# Binding phycoerythrobilin:ferredoxin oxidoreductase

This site on phycoerythrobilin:ferredoxin oxidoreductase from *Nostoc punctiforme* mixes greasy side chains with exposed backbone and charges of both signs. An 87-residue helical minibinder must cover the nonpolar surface without stranding polar groups. All structures and outcomes here come from computation and remain unverified by experiment.

Target sequence: MNSERSDVTLYQPFLDYAIAYMRSRLDLEPYPIPTGFESNSAVVGKGKNQEEVVTTSYAFQTAKLRQIRAAHVQGGNSLQVLNFVIFPHLNYDLPFFGADLVTLPGGHLIALDMQPLFRDDSAYQAKYTEPILPIFHAHQQHLSWGGDFPEEAQPFFSPAFLWTRPQETAVVETQVFAAFKDYLKAYLDFVEQAEAVTDSQNLVAIKQAQLRYLRYRAEKDPARGMFKRFYGAEWTEEYIHGFLFDLERKLTVVK

Starting binder: MSADAFYEYYEVLAEYQKELRRLRKEMDELLEEGSPENEERIREIAEEIREIKRRQDAIRTLASKLMFGGDEEDILEALRELLEKFR

Each mutant carries binder substitutions and is compared with its parent, the best design so far.

## F6Y and R60K

How would binding shift with F6Y in helix 1 and R60K in helix 2? It would likely weaken. The binder's new Tyr6 trades target Leu104 for Pro222. Lys60 keeps arginine's hydrogen bond to the target's Gly106 backbone, but loses the one to Pro105 and the packing on Gly106 and Gly107. Either substitution could be responsible.

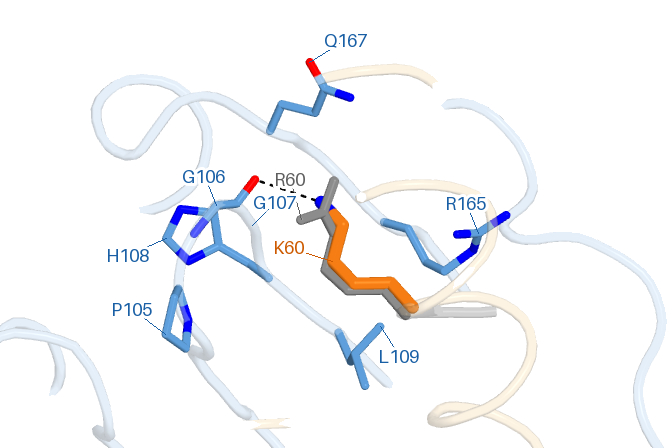
R60K near target Pro105, Gly106 and Arg165, with the old side chain gray, the new one orange and target residues blue. Here and below, any dashes link polar atoms that lie close in one sampled model; the discussion ignores those that don't recur across predictions.

## G69D

Is the loop substitution G69D enhancing, neutral or detrimental? It is predicted to be detrimental. Binder Gly69 only grazes target Glu152, Tyr216 and Lys220. Aspartate puts a negative charge near Glu152, so repulsion is a plausible cause.

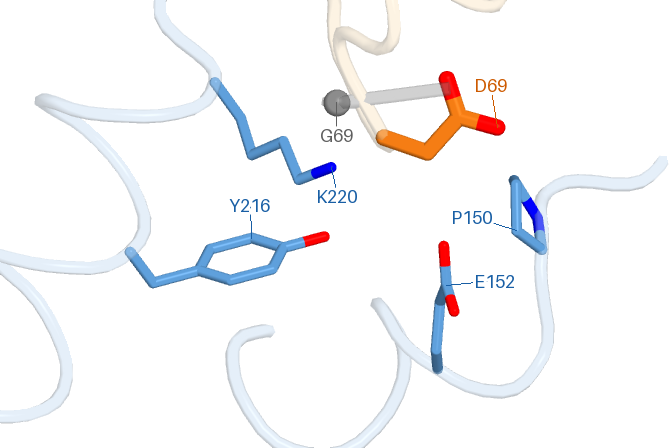
G69D beside target Glu152, Tyr216 and Lys220.

## L13E

True or false: L13E, in helix 1, leaves binding about the same? False; predicted binding is worse. Binder Leu13 rests on target Leu104 and Pro105, whereas glutamate finds no steady partner, and the binder's Asp57 loses its salt bridge to target Arg165. A charge probably suits this nonpolar patch poorly.

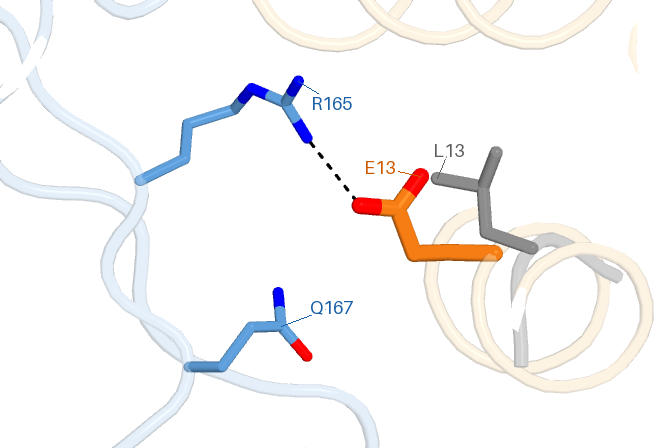
L13E, with the parent laid onto the mutant's pose and target Arg165 and Gln167 drawn.

## T61D

What would T61D, in helix 2, do to binding? It would probably strengthen it. Threonine's hydrogen bond to target Arg165 becomes a salt bridge, and binder Lys65 gains a hydrogen bond to the target's Asp148 backbone. Charge pairing plausibly helps in this setting. This mutant becomes the parent.

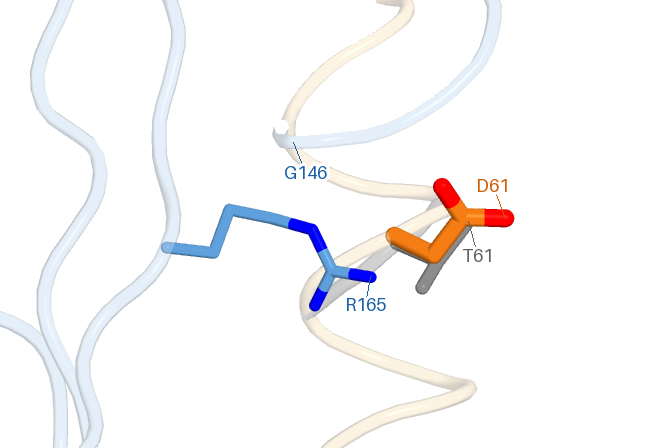
T61D with target Gly146 and Arg165.

## K65W

Does K65W, in helix 2, enhance affinity, reduce it or neither? Neither, in the model. Tryptophan keeps the hydrogen bond to the target's Asp148 backbone and adds packing against Asp148, Phe149 and Pro150. The extra contact brings no evident gain, so Lys65 stays.

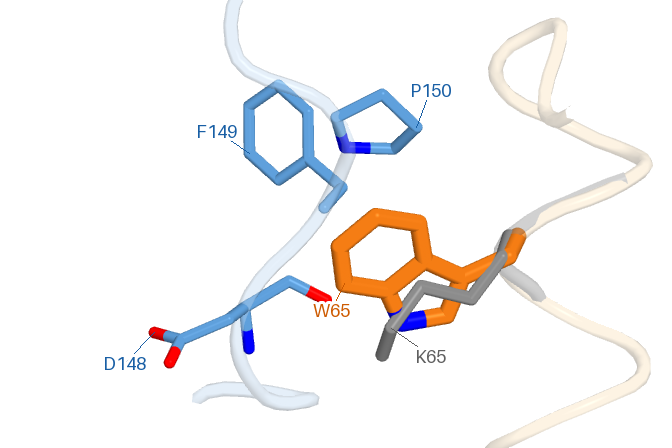
K65W alongside target Asp148, Phe149 and Pro150.

## D57H

Is it true that D57H, in helix 2, binds about as well as the parent? No, it is expected to bind worse. Binder Asp57 makes a salt bridge and a backbone hydrogen bond with target Arg165, while histidine only brushes Arg165 and Gln167. Binder Lys65 also loses its hydrogen bond. The ring may fit awkwardly here, so the missing charge need not be the cause.

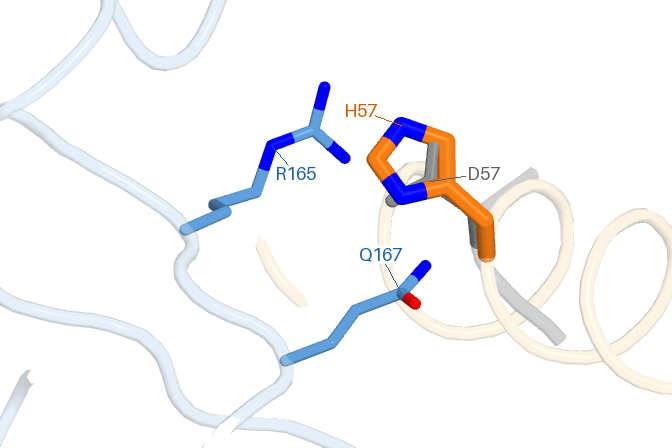
D57H near target Arg165 and Gln167.

## Q17I

How would binding respond to Q17I in helix 1? It would likely weaken sharply. Binder Gln17 lies against target Pro105 and hydrogen-bonds to the Gly106 backbone, which an isoleucine side chain cannot do. That loss may matter, but the model cannot place this mutant reliably, so its contacts are unknown.

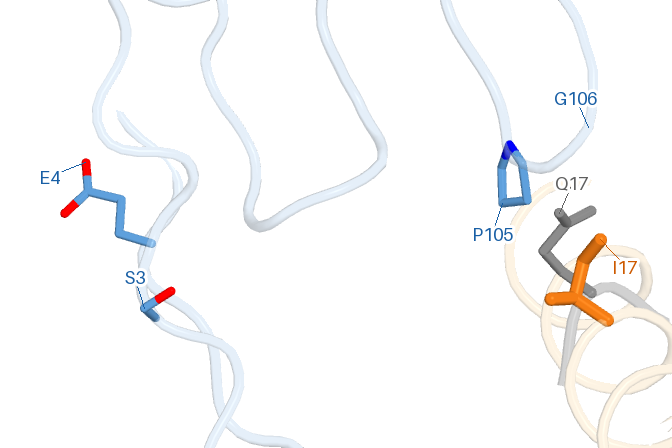
Q17I with target Pro105 and Gly106.

## R60K and L66K

Are R60K and L66K, both in helix 2, together enhancing, neutral or detrimental? Detrimental, by prediction. Binder Lys60 again retains only the hydrogen bond to target Gly106. Lys66 packs against target Pro222, which leucine merely skims, and binder Lys65 loses its hydrogen bond. Suspicion falls on Lys60, although it is never tested alone.

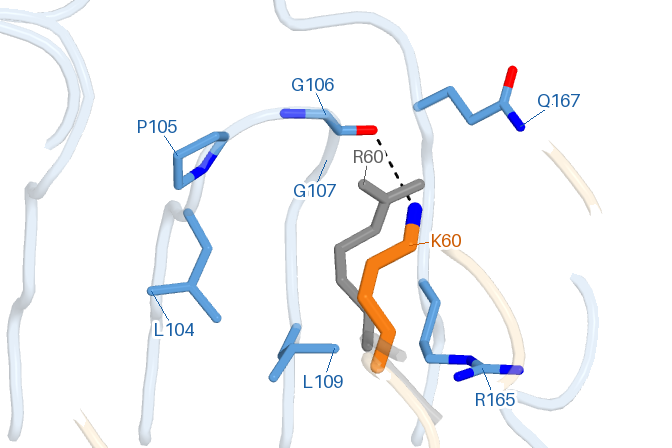
R60K beside target Pro105, Gly106 and Arg165.

## R60L and G70A

True or false: R60L in helix 2, with G70A in the following loop, changes binding little? False; the mutant is predicted to bind better. Binder Leu60 gives up arginine's backbone hydrogen bonds but packs on target Leu104, Gly107 and Leu109, and removes a positive charge near target Arg165. Ala70, like glycine, hardly reaches target Pro150. Nonpolar packing and reduced repulsion could explain the gain, though the substitutions are not separated. Both pass into the new parent.

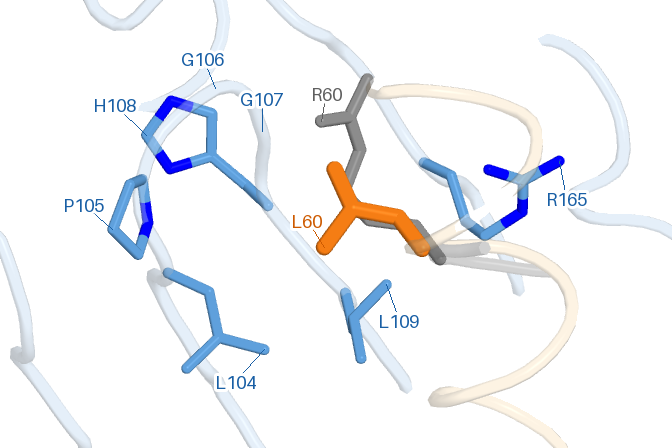
R60L among target Leu104, Gly107, Leu109 and Arg165.

## E11P and D57G

How would binding shift with E11P in helix 1 and D57G in helix 2? It would probably not shift. Proline loses a glancing contact with target Lys46, and glycine loses the salt bridge to target Arg165. That bridge appears dispensable in this parent. Both residues tend to destabilize helices, and neither is kept.

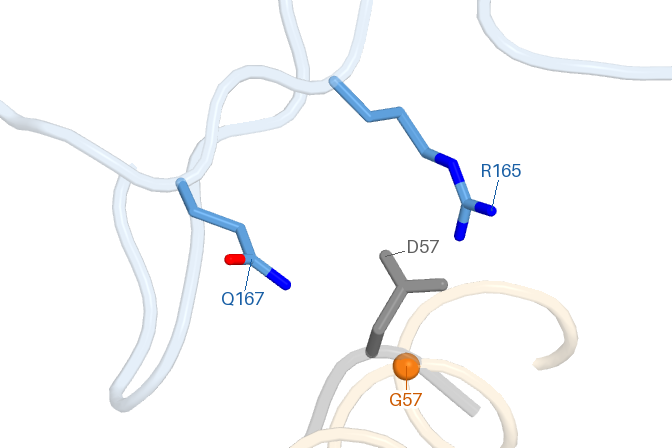
D57G near target Arg165 and Gln167.

## E15A and F68L

Do E15A in helix 1 and F68L in helix 2 raise affinity, lower it or leave it alone? The predicted effect is neutral. Alanine drops a hydrogen bond to target Asn49. Binder Leu68 loses phenylalanine's contacts with target Pro150 and Phe157 but still meets Phe149, Phe161 and Trp163. A smaller hydrophobe apparently suffices in this aromatic pocket. The parent stays.

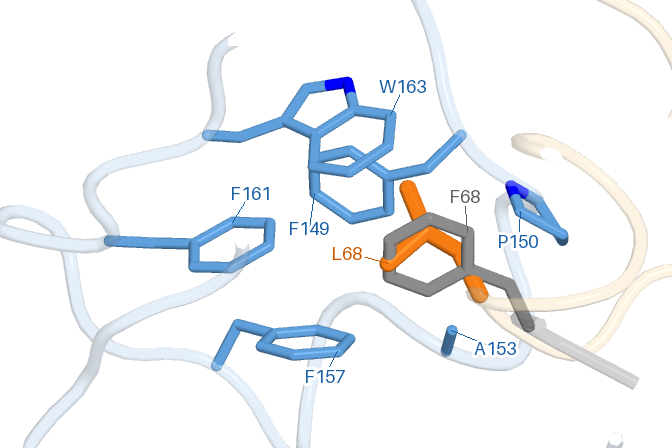
F68L with target Phe149, Pro150, Phe157, Phe161 and Trp163.

## E11M and E15F

Is it true that E11M with E15F, both in helix 1, binds much like the parent? Yes, the predictions are about equal. The glutamates graze target Lys46 and hydrogen-bond to Asn49, respectively, while neither replacement makes lasting contact. This polar loop seems to offer hydrophobes little, and neither is retained.

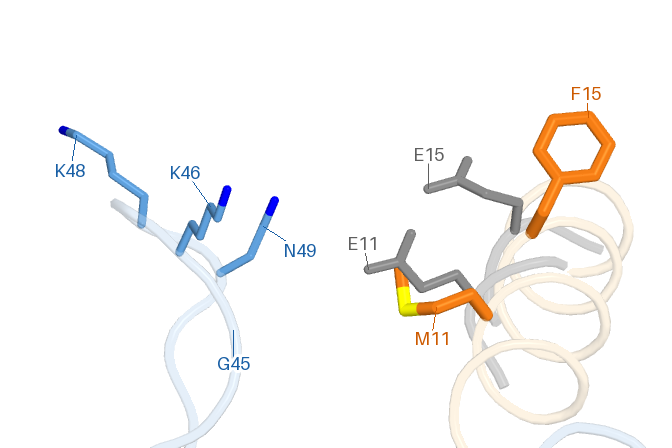
E11M and E15F near target Lys46, Lys48 and Asn49.

## Y10F and L13Y

What would Y10F and L13Y, both in helix 1, do to binding? They would likely weaken it greatly. Binder Phe10 keeps tyrosine's contacts with target Ser78 and Pro105 and adds Leu104, while Tyr13 shifts from Leu104 toward Gly106. The binder also loses Gln17's hydrogen bond, Asp57's salt bridge and Leu60's packing on target Leu104. The bulkier Tyr13 may disturb its neighbors, but Y10F could contribute too.

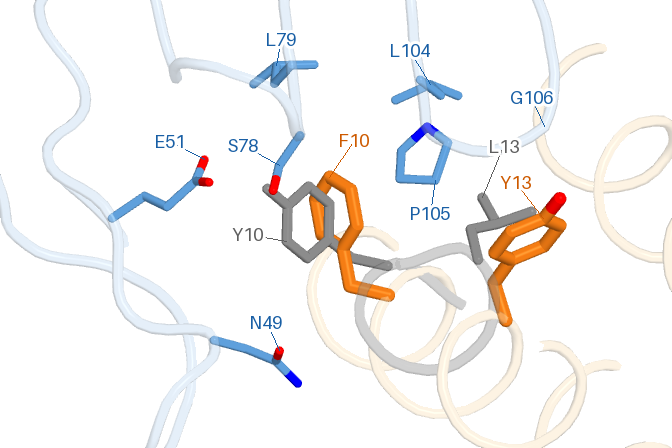
Y10F and L13Y with target Ser78, Leu104, Pro105 and Gly106.

## D4T

Is D4T, early in helix 1, enhancing, neutral or detrimental? It is computed to be neutral. Binder Asp4 only brushes target Arg229, and threonine holds no contact. The position seems peripheral, and the parent stands.

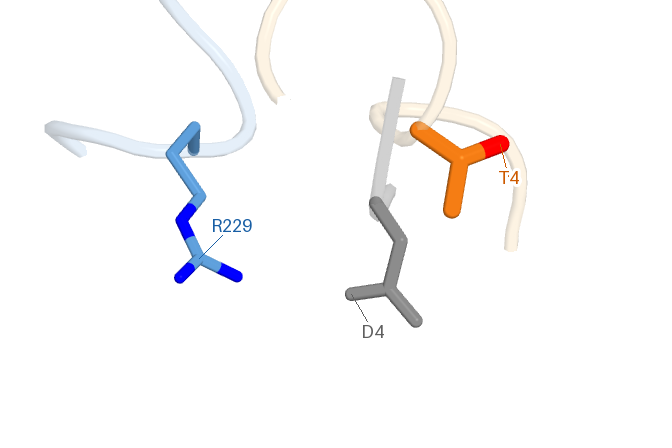
D4T near target Arg229.

## D57Q

True or false: D57Q, in helix 2, binds about as well as the parent? True, by prediction. Glutamine replaces the salt bridge with backbone hydrogen bonds involving target Gly106 and Arg165, and leans on Gln167. A neutral polar residue appears to serve equally well, so Asp57 remains.

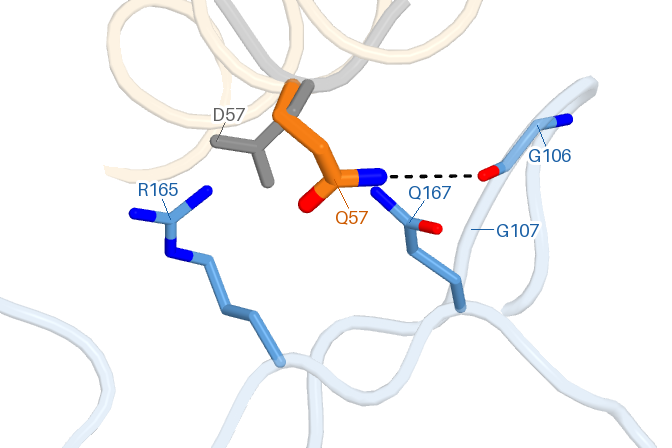
D57Q among target Gly106, Arg165 and Gln167.

## E15L

How would binding respond to E15L in helix 1? It would probably hold steady. Leucine loses the hydrogen bond to target Asn49 and gains nothing. Alone, this substitution supports the inference that the bond contributes little. It is not carried forward.

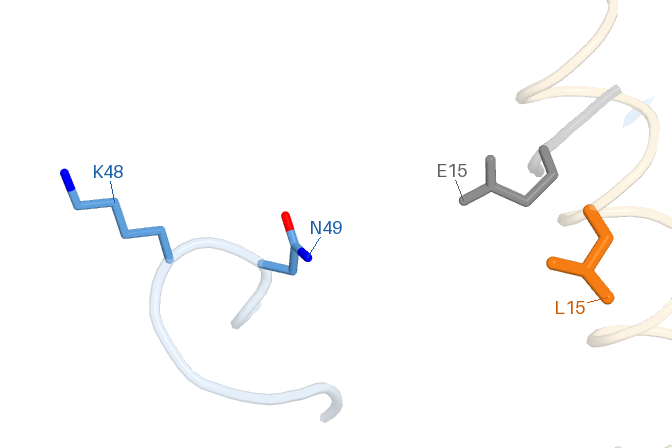
E15L beside target Lys48 and Asn49.

## D57S and D61Q

Are D57S and D61Q, both in helix 2, together enhancing, neutral or detrimental? The model finds them neutral. Salt bridging to target Arg165 disappears, but binder Ser57 makes a backbone hydrogen bond with it and Gln61 still packs against it. With binder Leu60 present, neutral polar contacts seem sufficient, which tempers the lesson of T61D. The parent is unchanged.

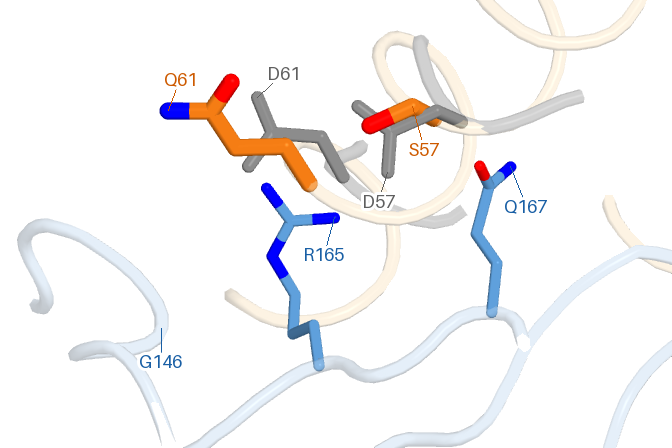
D57S and D61Q with target Gly146, Arg165 and Gln167.

## What this target wants

The best design carries R60L, T61D and G70A, and is predicted to bind better than the start.

Final binder: MSADAFYEYYEVLAEYQKELRRLRKEMDELLEEGSPENEERIREIAEEIREIKRRQDAILDLASKLMFGADEEDILEALRELLEKFR

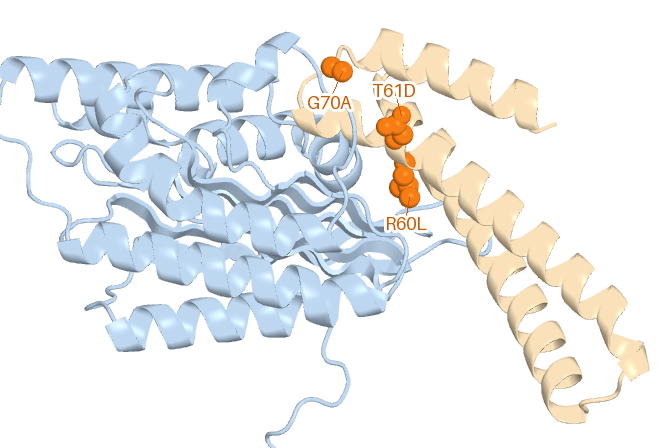
The final complex, with the target pale blue, the binder pale orange and side chains that differ from the start as orange spheres.

The predictions favor preserving the binder's hold on the target's Leu104 to Gly107 turn: Tyr10 and Leu13 for packing, Gln17 for a backbone hydrogen bond, and nonpolar Leu60, accompanied here by Ala70. Binder position 68 suits a hydrophobe, phenylalanine or leucine, in the aromatic pocket. Binder Ser64 and Met67 also pack in this region, against target Leu109, but are untested.

Facing target Arg165, the predictions favor aspartate over threonine at binder position 61, although glutamine with Ser57 is tolerated in the final background. Binder positions 4, 11, 15 and 65 accept the replacements tried, as does 57 apart from histidine, tested only in an earlier parent.

The predictions argue against glutamate at binder position 13, isoleucine at 17, aspartate at 69 and the Y10F and L13Y pair. Lysine at 60 is also suspect, on the evidence of double mutants alone.